Designing a minibinder against an Actinomadura SUKH-4 immunity protein

The target is the SUKH-4 immunity protein from Actinomadura.

Target sequence: MRERLTRRQLIDVFGEDNVVRGTPAGITHPFTRRFLAEVGVPVTGRAEFVQFAEGFPDELTPLTEPVPPALADAWYIGDAFGAVFVTIALDGETGTVHAVPEGHEEPYLMNTDIESLVFFLTTLERRHEQFSAELVEDGEAFAEAARTIEREWRAHDPAPFAVPEGEVMRVWPNLLDDIECGTIG

Starting binder: MTIREKMRDVIGSSDDEDFIGSAYLFLINYWYYDDRKKRKAALRKARAAFLKGKLKEGALAFVEQLSDDFLEKHYDIVKKMREAYAAR

The predicted pose of the binder on its target:
Amino acid sequence: MRERLTRRQLIDVFGEDNVVRGTPAGITHPFTRRFLAEVGVPVTGRAEFVQFAEGFPDELTPLTEPVPPALADAWYIGDAFGAVFVTIALDGETGTVHAVPEGHEEPYLMNTDIESLVFFLTTLERRHEQFSAELVEDGEAFAEAARTIEREWRAHDPAPFAVPEGEVMRVWPNLLDDIECGTIG
Amino acid sequence: MTIREKMRDVIGSSDDEDFIGSAYLFLINYWYYDDRKKRKAALRKARAAFLKGKLKEGALAFVEQLSDDFLEKHYDIVKKMREAYAAR
Repeated sequence: MRERLTRRQLIDVFGEDNVVRGTPAGITHPFTRRFLAEVGVPVTGRAEFVQFAEGFPDELTPLTEPVPPALADAWYIGDAFGAVFVTIALDGETGTVHAVPEGHEEPYLMNTDIESLVFFLTTLERRHEQFSAELVEDGEAFAEAARTIEREWRAHDPAPFAVPEGEVMRVWPNLLDDIECGTIG
Repeated sequence: MTIREKMRDVIGSSDDEDFIGSAYLFLINYWYYDDRKKRKAALRKARAAFLKGKLKEGALAFVEQLSDDFLEKHYDIVKKMREAYAAR
């Protein structure tokens, strides 16, 4: 069974002033409500691959029209930057986190839930110095960082990686390729 | 302006290396989305350009390799990225 990220763990990585909690009315999924209320999400990080929407998690923002039918119950909660540029949507009923690519691809599952997303961000923050393009000069070190992060992520939430070979480029697998090549950081 | 000139301009007129790097990586990843080996080779070339202080030059040279159809499909996304970085 995967161990769930705790508030203590999140605060230890990001600092208490950089973790926010809330209980927005539009989220009915019980685990998601409890996680947002008791653990929270980071406001900022050194990597800054994900930027949560202003006001989240106290406020929910509608997705920009046209809204894909599969995301009828979902809310805009932020953006992912870097190698890919996607809108991040949180389904208020199922608690699933989806990536919404701009004008190119269908929406896809990004993370099983908000806890998984925050866990992935926590990994990046803790290990930033292992893949910082300005701090690491050894190509083998980049490859090792990518492998280590992938193992940690897959052990926690394998769903982002359950994509058939040759399929659509996805946020987390692509970020791992960028880390491996020393282009992030 | 042609789409190629627009893409050159949105990248070339920026002094924000974070934006330029993100746009460069985005274009590499989407151009080679089904060729992982070529994608990684291009990513390593982008890192080499970064270390030499030639990130913008590398990004603009990569744009010249891209088809007009690809540029048409992805220009609006790159422009939105620029706006997002400018709003930080």

All structures and binding effects here are computed estimates that experiments would have to confirm.

1. In the F26H + R44Q variant, the interaction with the target is predicted to weaken. In the starting design, the binder's Phe26 only grazes target Gly82, Ala83 and Phe85, while its Arg44 forms a salt bridge with Glu180 and rests against Cys181. Glutamine has no charge to keep that bridge, which may matter, but the candidate yields no reliable pose to check. The starting design remains the incumbent.

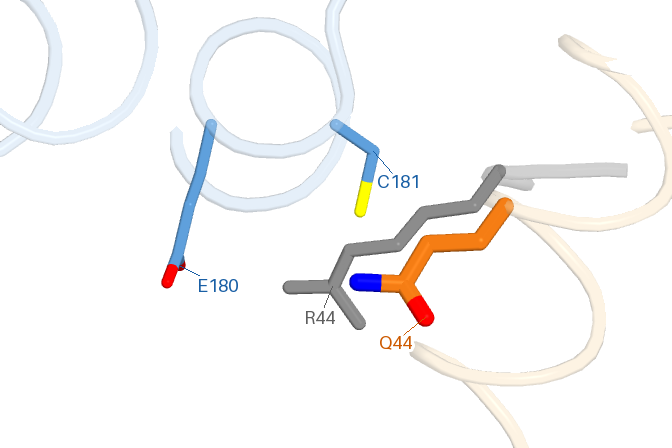
R44Q beside Glu180 and Cys181, with the old side chain in gray, the new one in orange and target residues in blue. In every panel, a dashed line is a polar contact in that particular model; the description keeps to bonds found in a majority of the models.

2. F26N + F50V against the incumbent: much weaker predicted binding. Both binder phenylalanines sit in helices and have little target contact, with Phe50 just brushing target Ala133. The candidate cannot be placed with confidence, and such light contacts hardly explain the drop. Removing both rings might disturb the binder's own packing.

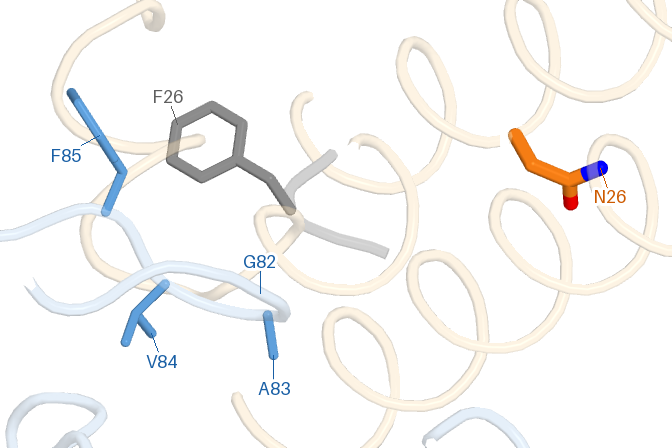
F26N laid onto the earlier pose, near target Gly82, Ala83, Val84 and Phe85.

3. The verdict on R39K + K80G is sharply reduced predicted binding, with no dependable pose. The binder's Arg39 pairs with target Asp177, and its Lys80 lies against Phe85 and forms a salt bridge with Glu102. Lysine keeps the charge at 39, whereas glycine removes the side chain at 80 and tends to destabilize helices. K80G is the likelier culprit, though it isn't tested alone.

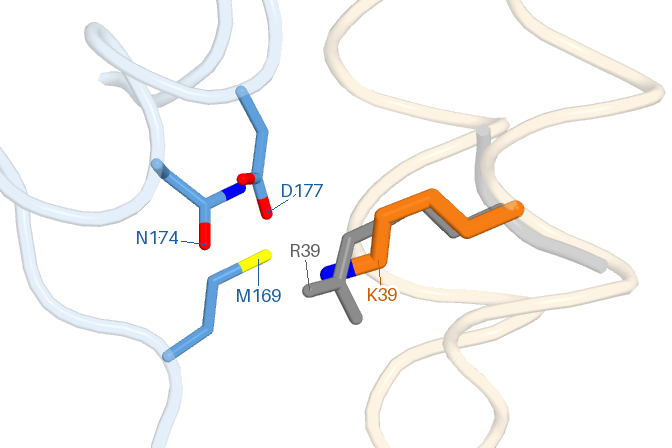
R39K laid onto the earlier pose, near target Met169, Asn174 and Asp177.

4. In the L25W + N29R variant, the modelled interaction is greatly strengthened. The binder's Trp25 rests on target Thr183, as the leucine did. Asn29 touched target Met169 and hydrogen-bonded to Asn174; Arg29 contacts Ala83 and Met169, forms a salt bridge with Asp178, and hydrogen-bonds to the backbone of Thr183 and Gly185. A long, positive side chain seems well suited to this acidic site, although the gain belongs to the pair. This candidate becomes the incumbent.

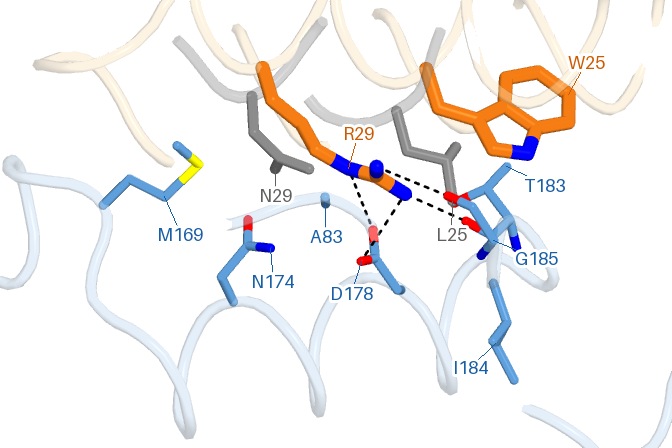
N29R and L25W among target Ala83, Met169, Asn174, Asp178, Thr183 and Gly185.

5. F26Y + L43P compared with the incumbent: far weaker in the prediction, and no trustworthy pose emerges. In the incumbent, Phe26 sits against target Phe85, and Leu43 against target Cys181 and Thr183. Proline lacks the backbone NH a helix needs, so it could distort the binder's third helix, which faces the target's acidic residues. The added hydroxyl at 26 may also contribute.

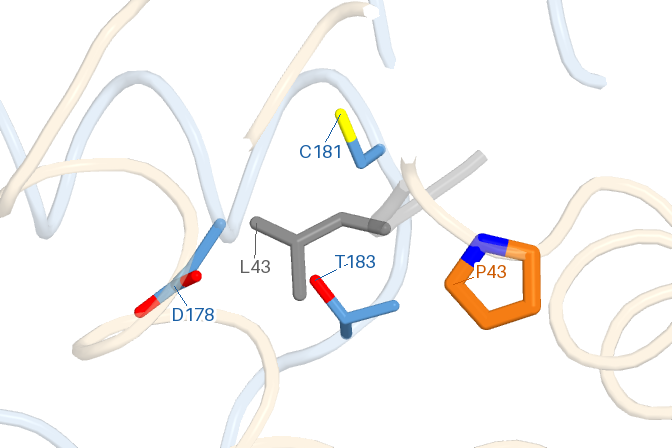
L43P laid onto the earlier pose, near target Asp178, Cys181 and Thr183.

6. The verdict on S22L + R47M is a large predicted loss of binding. The binder's Ser22 had little contact, and Leu22 now reaches target Gly82. Arg47 lay against target Phe142 and hydrogen-bonded to the Gly182 backbone; Met47 touches Gly182 and Thr183 but does neither of those jobs. The binder's Arg29 also loses its hydrogen bonds to the target backbone. The added nonpolar contacts apparently cannot replace these polar ones.

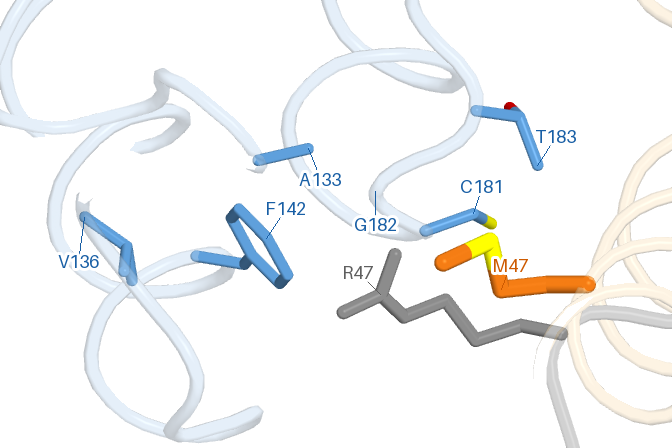
R47M near target Ala133, Val136, Phe142, Gly182 and Thr183.

7. In the R29Y + R39Q variant, the interaction is computed to be much weaker. The binder's Tyr29 touches target Asn174 and hydrogen-bonds to the Met169 backbone, but gives up arginine's salt bridge with Asp178. Gln39 makes no lasting contact, where Arg39 lay against Met169. The pose shifts, bringing the binder's Asp18 near the like-charged target Glu48. Removing two positive charges is plausibly costly on so acidic a surface.

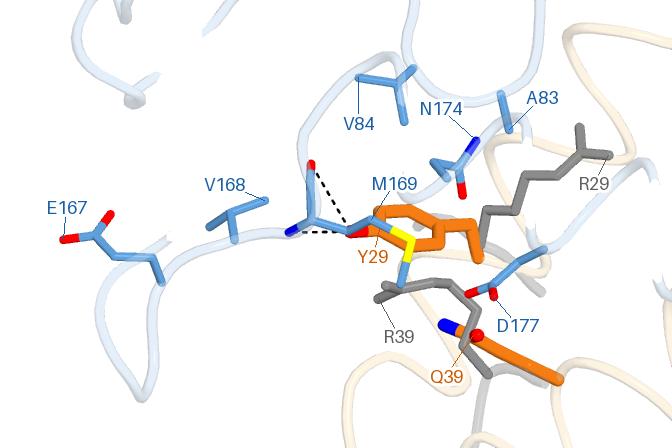
R29Y and R39Q near target Ala83, Val84, Val168, Met169, Asn174 and Asp177.

8. W25S + K40I versus the incumbent: much weaker, as modelled. The binder's Ser25 hydrogen-bonds to target Asp178 but loses tryptophan's packing against Thr183. Lys40 bridged target Asp177 and Glu180, while Ile40 finds no stable partner. The binder shifts as well. One new hydrogen bond seems poor compensation for the lost packing and salt bridges.

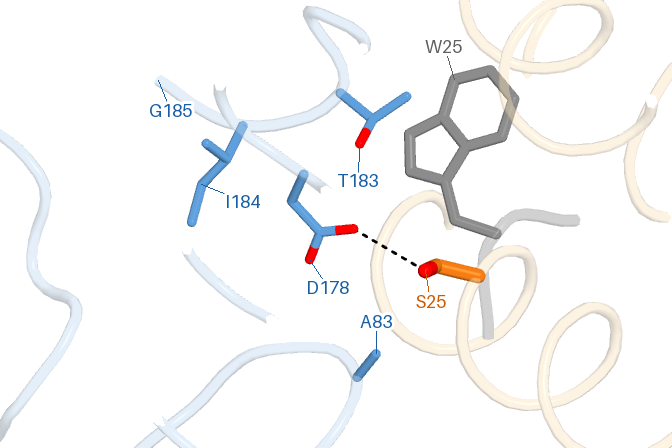
W25S near target Ala83, Asp178, Thr183, Ile184 and Gly185.

9. The verdict on W25L + L43K is improved predicted binding. Position 25 returns to leucine, touching target Ala83 as well as Thr183. Leu43 offered only packing, whereas Lys43 stays against target Cys181 and adds a hydrogen bond to Asn174 and a salt bridge with Asp178. The pose moves, and the binder's Arg29 gives up its own bridge to Asp178, so lysine appears to take over that role. Both mutations carry forward into the new incumbent.

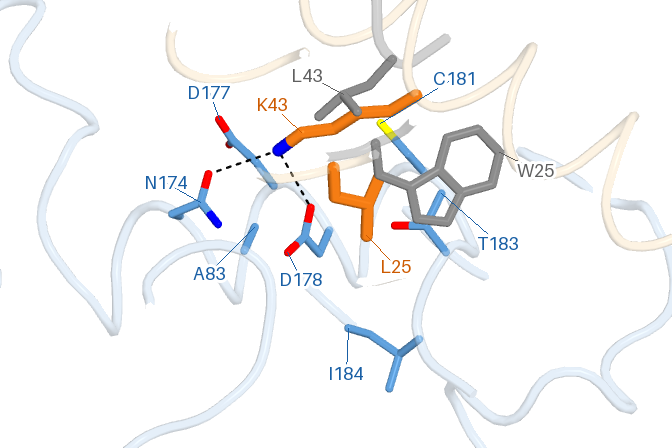
L43K and W25L among target Ala83, Asn174, Asp177, Asp178, Cys181 and Thr183.

10. In the S22D + M81N variant, the predicted interaction is weakened. The binder's Asp22 keeps serine's contact with target Gly82, adds a hydrogen bond to its backbone and reaches Phe85. Asn81 still touches target Phe85, as methionine did, though the binder's Ala84 no longer does. The contacts don't clearly explain the result, but two more polar side chains may be poor company for that aromatic ring.

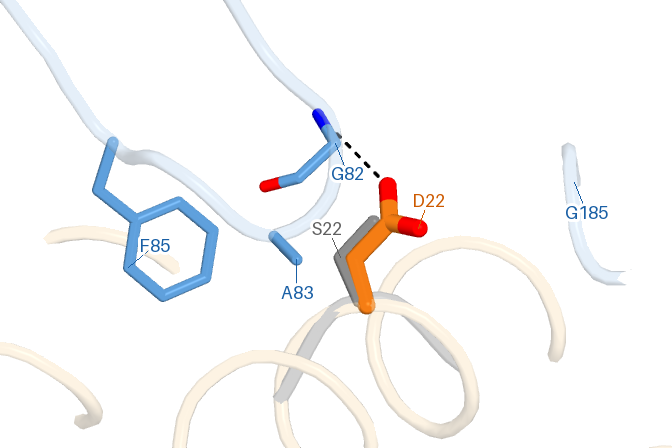
S22D near target Gly82, Ala83, Phe85 and Gly185.

11. S22W + K40R against the incumbent: far weaker predicted binding, without a credible pose. The incumbent's small Ser22 sits against target Gly82, and its Lys40 pairs with Glu180 and touches Cys181. Arginine preserves the charge, so crowding by tryptophan is a reasonable suspicion, but the two effects cannot be separated.

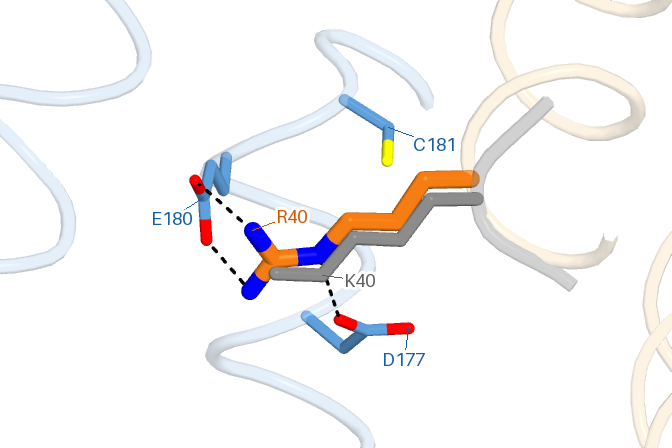
K40R near target Asp177, Glu180 and Cys181.

12. The verdict on F26L + Y33W is essentially unchanged predicted binding. In a binder loop, Tyr33 touched only target Met169. Trp33 spreads across Pro101, His104, Val168 and Met169, hydrogen-bonding to His104 and the Met169 backbone. Meanwhile the pose shifts, Leu26 loses phenylalanine's contact with target Ala83, and the binder's Ser22 leaves Gly82. Gains and losses may simply cancel, and the incumbent stays.

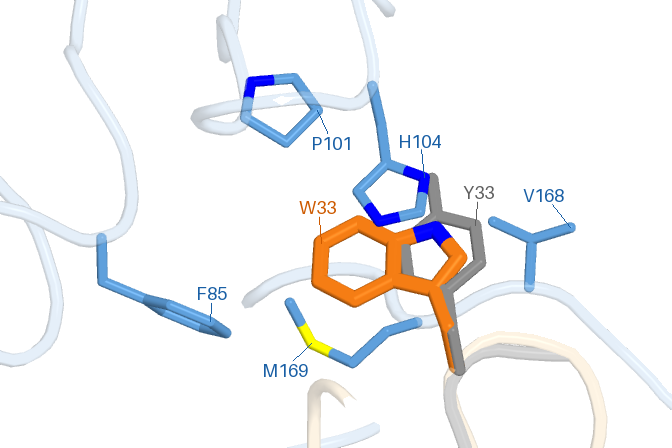
Y33W near target Pro101, His104, Val168 and Met169, with the old binder laid onto the new pose.

13. In the Y33K + F50R variant, the computed interaction is strengthened. The binder's Lys33 only skims target Val168, giving up tyrosine's contact with Met169, and Arg50 has no persistent contact where Phe50 brushed Ala133. Direct contacts therefore don't explain the gain. Two extra positive charges may help attract the acidic target, and the binder's Lys43 picks up a salt bridge with Asp177 as its Arg36 loses one. This candidate takes over as the incumbent.

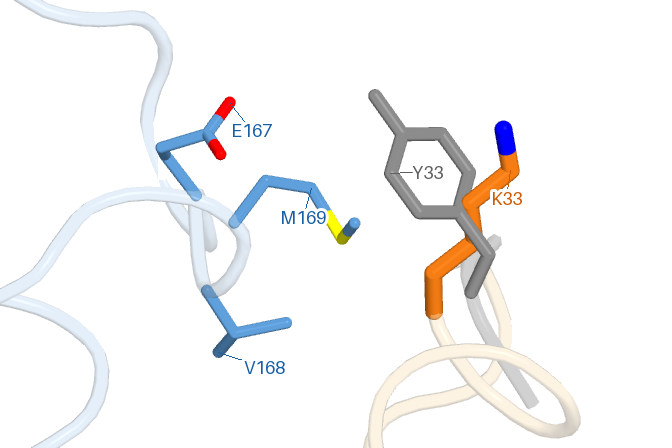
Y33K near target Glu167, Val168 and Met169.

14. R39V + R88L compared with the incumbent: about equivalent in the prediction. The binder's Val39 trades a salt bridge with target Asp177 for packing against Met169, and Leu88 rests on target Phe81 just as arginine did. The binder's Lys40 and Lys43 also lose their bridges to Asp177, while its Asp34 gains a hydrogen bond to the Gly166 backbone. Neither arginine looks indispensable, but the incumbent is retained.

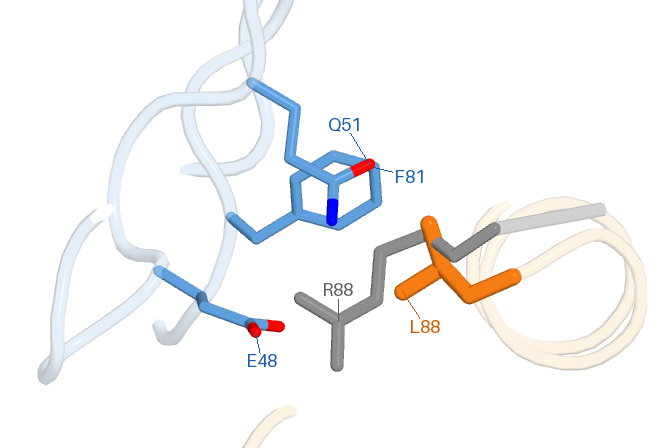
R88L near target Glu48, Gln51 and Phe81.

15. The verdict on S22N + L25E is greatly reduced predicted binding. The binder's Asn22 keeps the contact with target Gly82 and adds a hydrogen bond to the Ala83 backbone. Glu25 touches Thr183, as leucine did, and even hydrogen-bonds to it, but puts a negative charge close to target Asp178. That repulsion probably outweighs the new bonds, although a cost at position 22 can't be excluded.

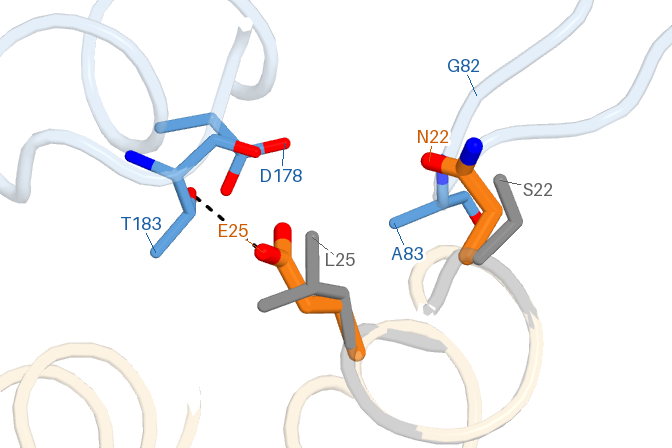
L25E and S22N near target Gly82, Ala83, Asp178 and Thr183.

16. In the K43L + G58A variant, the interaction is predicted to be much weaker. Binder position 58 has no regular target contact as either glycine or alanine. Leu43 still touches target Cys181 but loses lysine's hydrogen bond to Asn174 and its salt bridges with Asp177 and Asp178. Together with candidate 9, this points to the value of lysine here, though G58A could affect the fold. The incumbent stands.

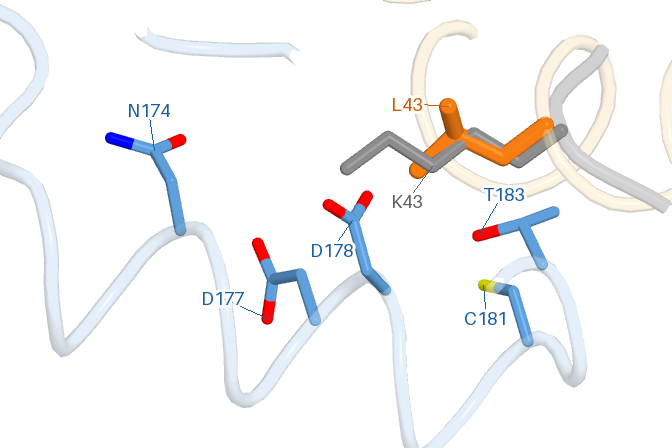
K43L near target Asn174, Asp177, Asp178, Cys181 and Thr183.

The best design overall is candidate 13, which differs from the start by N29R + Y33K + L43K + F50R. It has a confidently modelled interface and is predicted to bind far better than the starting design.

Final binder: MTIREKMRDVIGSSDDEDFIGSAYLFLIRYWYKDDRKKRKAAKRKARAARLKGKLKEGALAFVEQLSDDFLEKHYDIVKKMREAYAAR

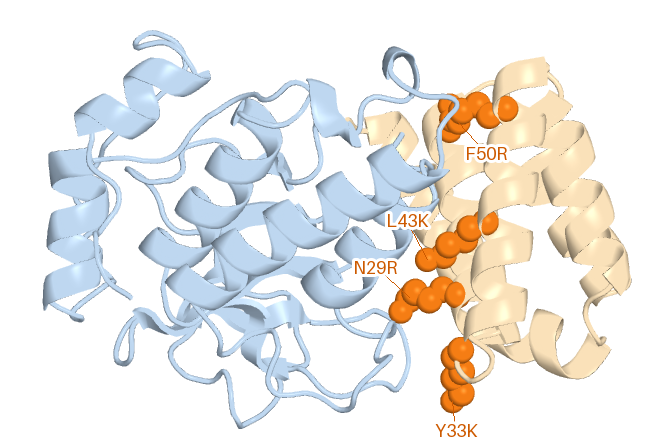
The final complex, with the target in pale blue, the binder in pale orange and side chains that differ from the start as orange spheres.

The predictions chiefly favor positive side chains facing the target's Asp177, Asp178 and Glu180, supplied by the binder's Lys43 and Lys40. They also favor arginine at binder positions 29 and 47, where it can combine packing with hydrogen bonds to the target backbone. Positive residues at 33 and 50 appear helpful as a pair despite little contact, while 39 and 88 tolerate nonpolar replacements together.

Around that charged center, the preferred design has a hydrophobic residue at 25 against target Thr183, a small serine at 22 against Gly82, and phenylalanine at 26, where leucine also appears acceptable. The binder's last helix covers target Phe81 and Phe85 with Met81, Ala84 and Tyr85, and pairs Lys80 with Glu102.

The predictions argue against a negative charge near target Asp178, polar replacements at binder positions 25 and 26, loss of the charge at 40 or 43, and proline or glycine in the contacting helices. Since every candidate changes two residues, each single-position preference remains an inference.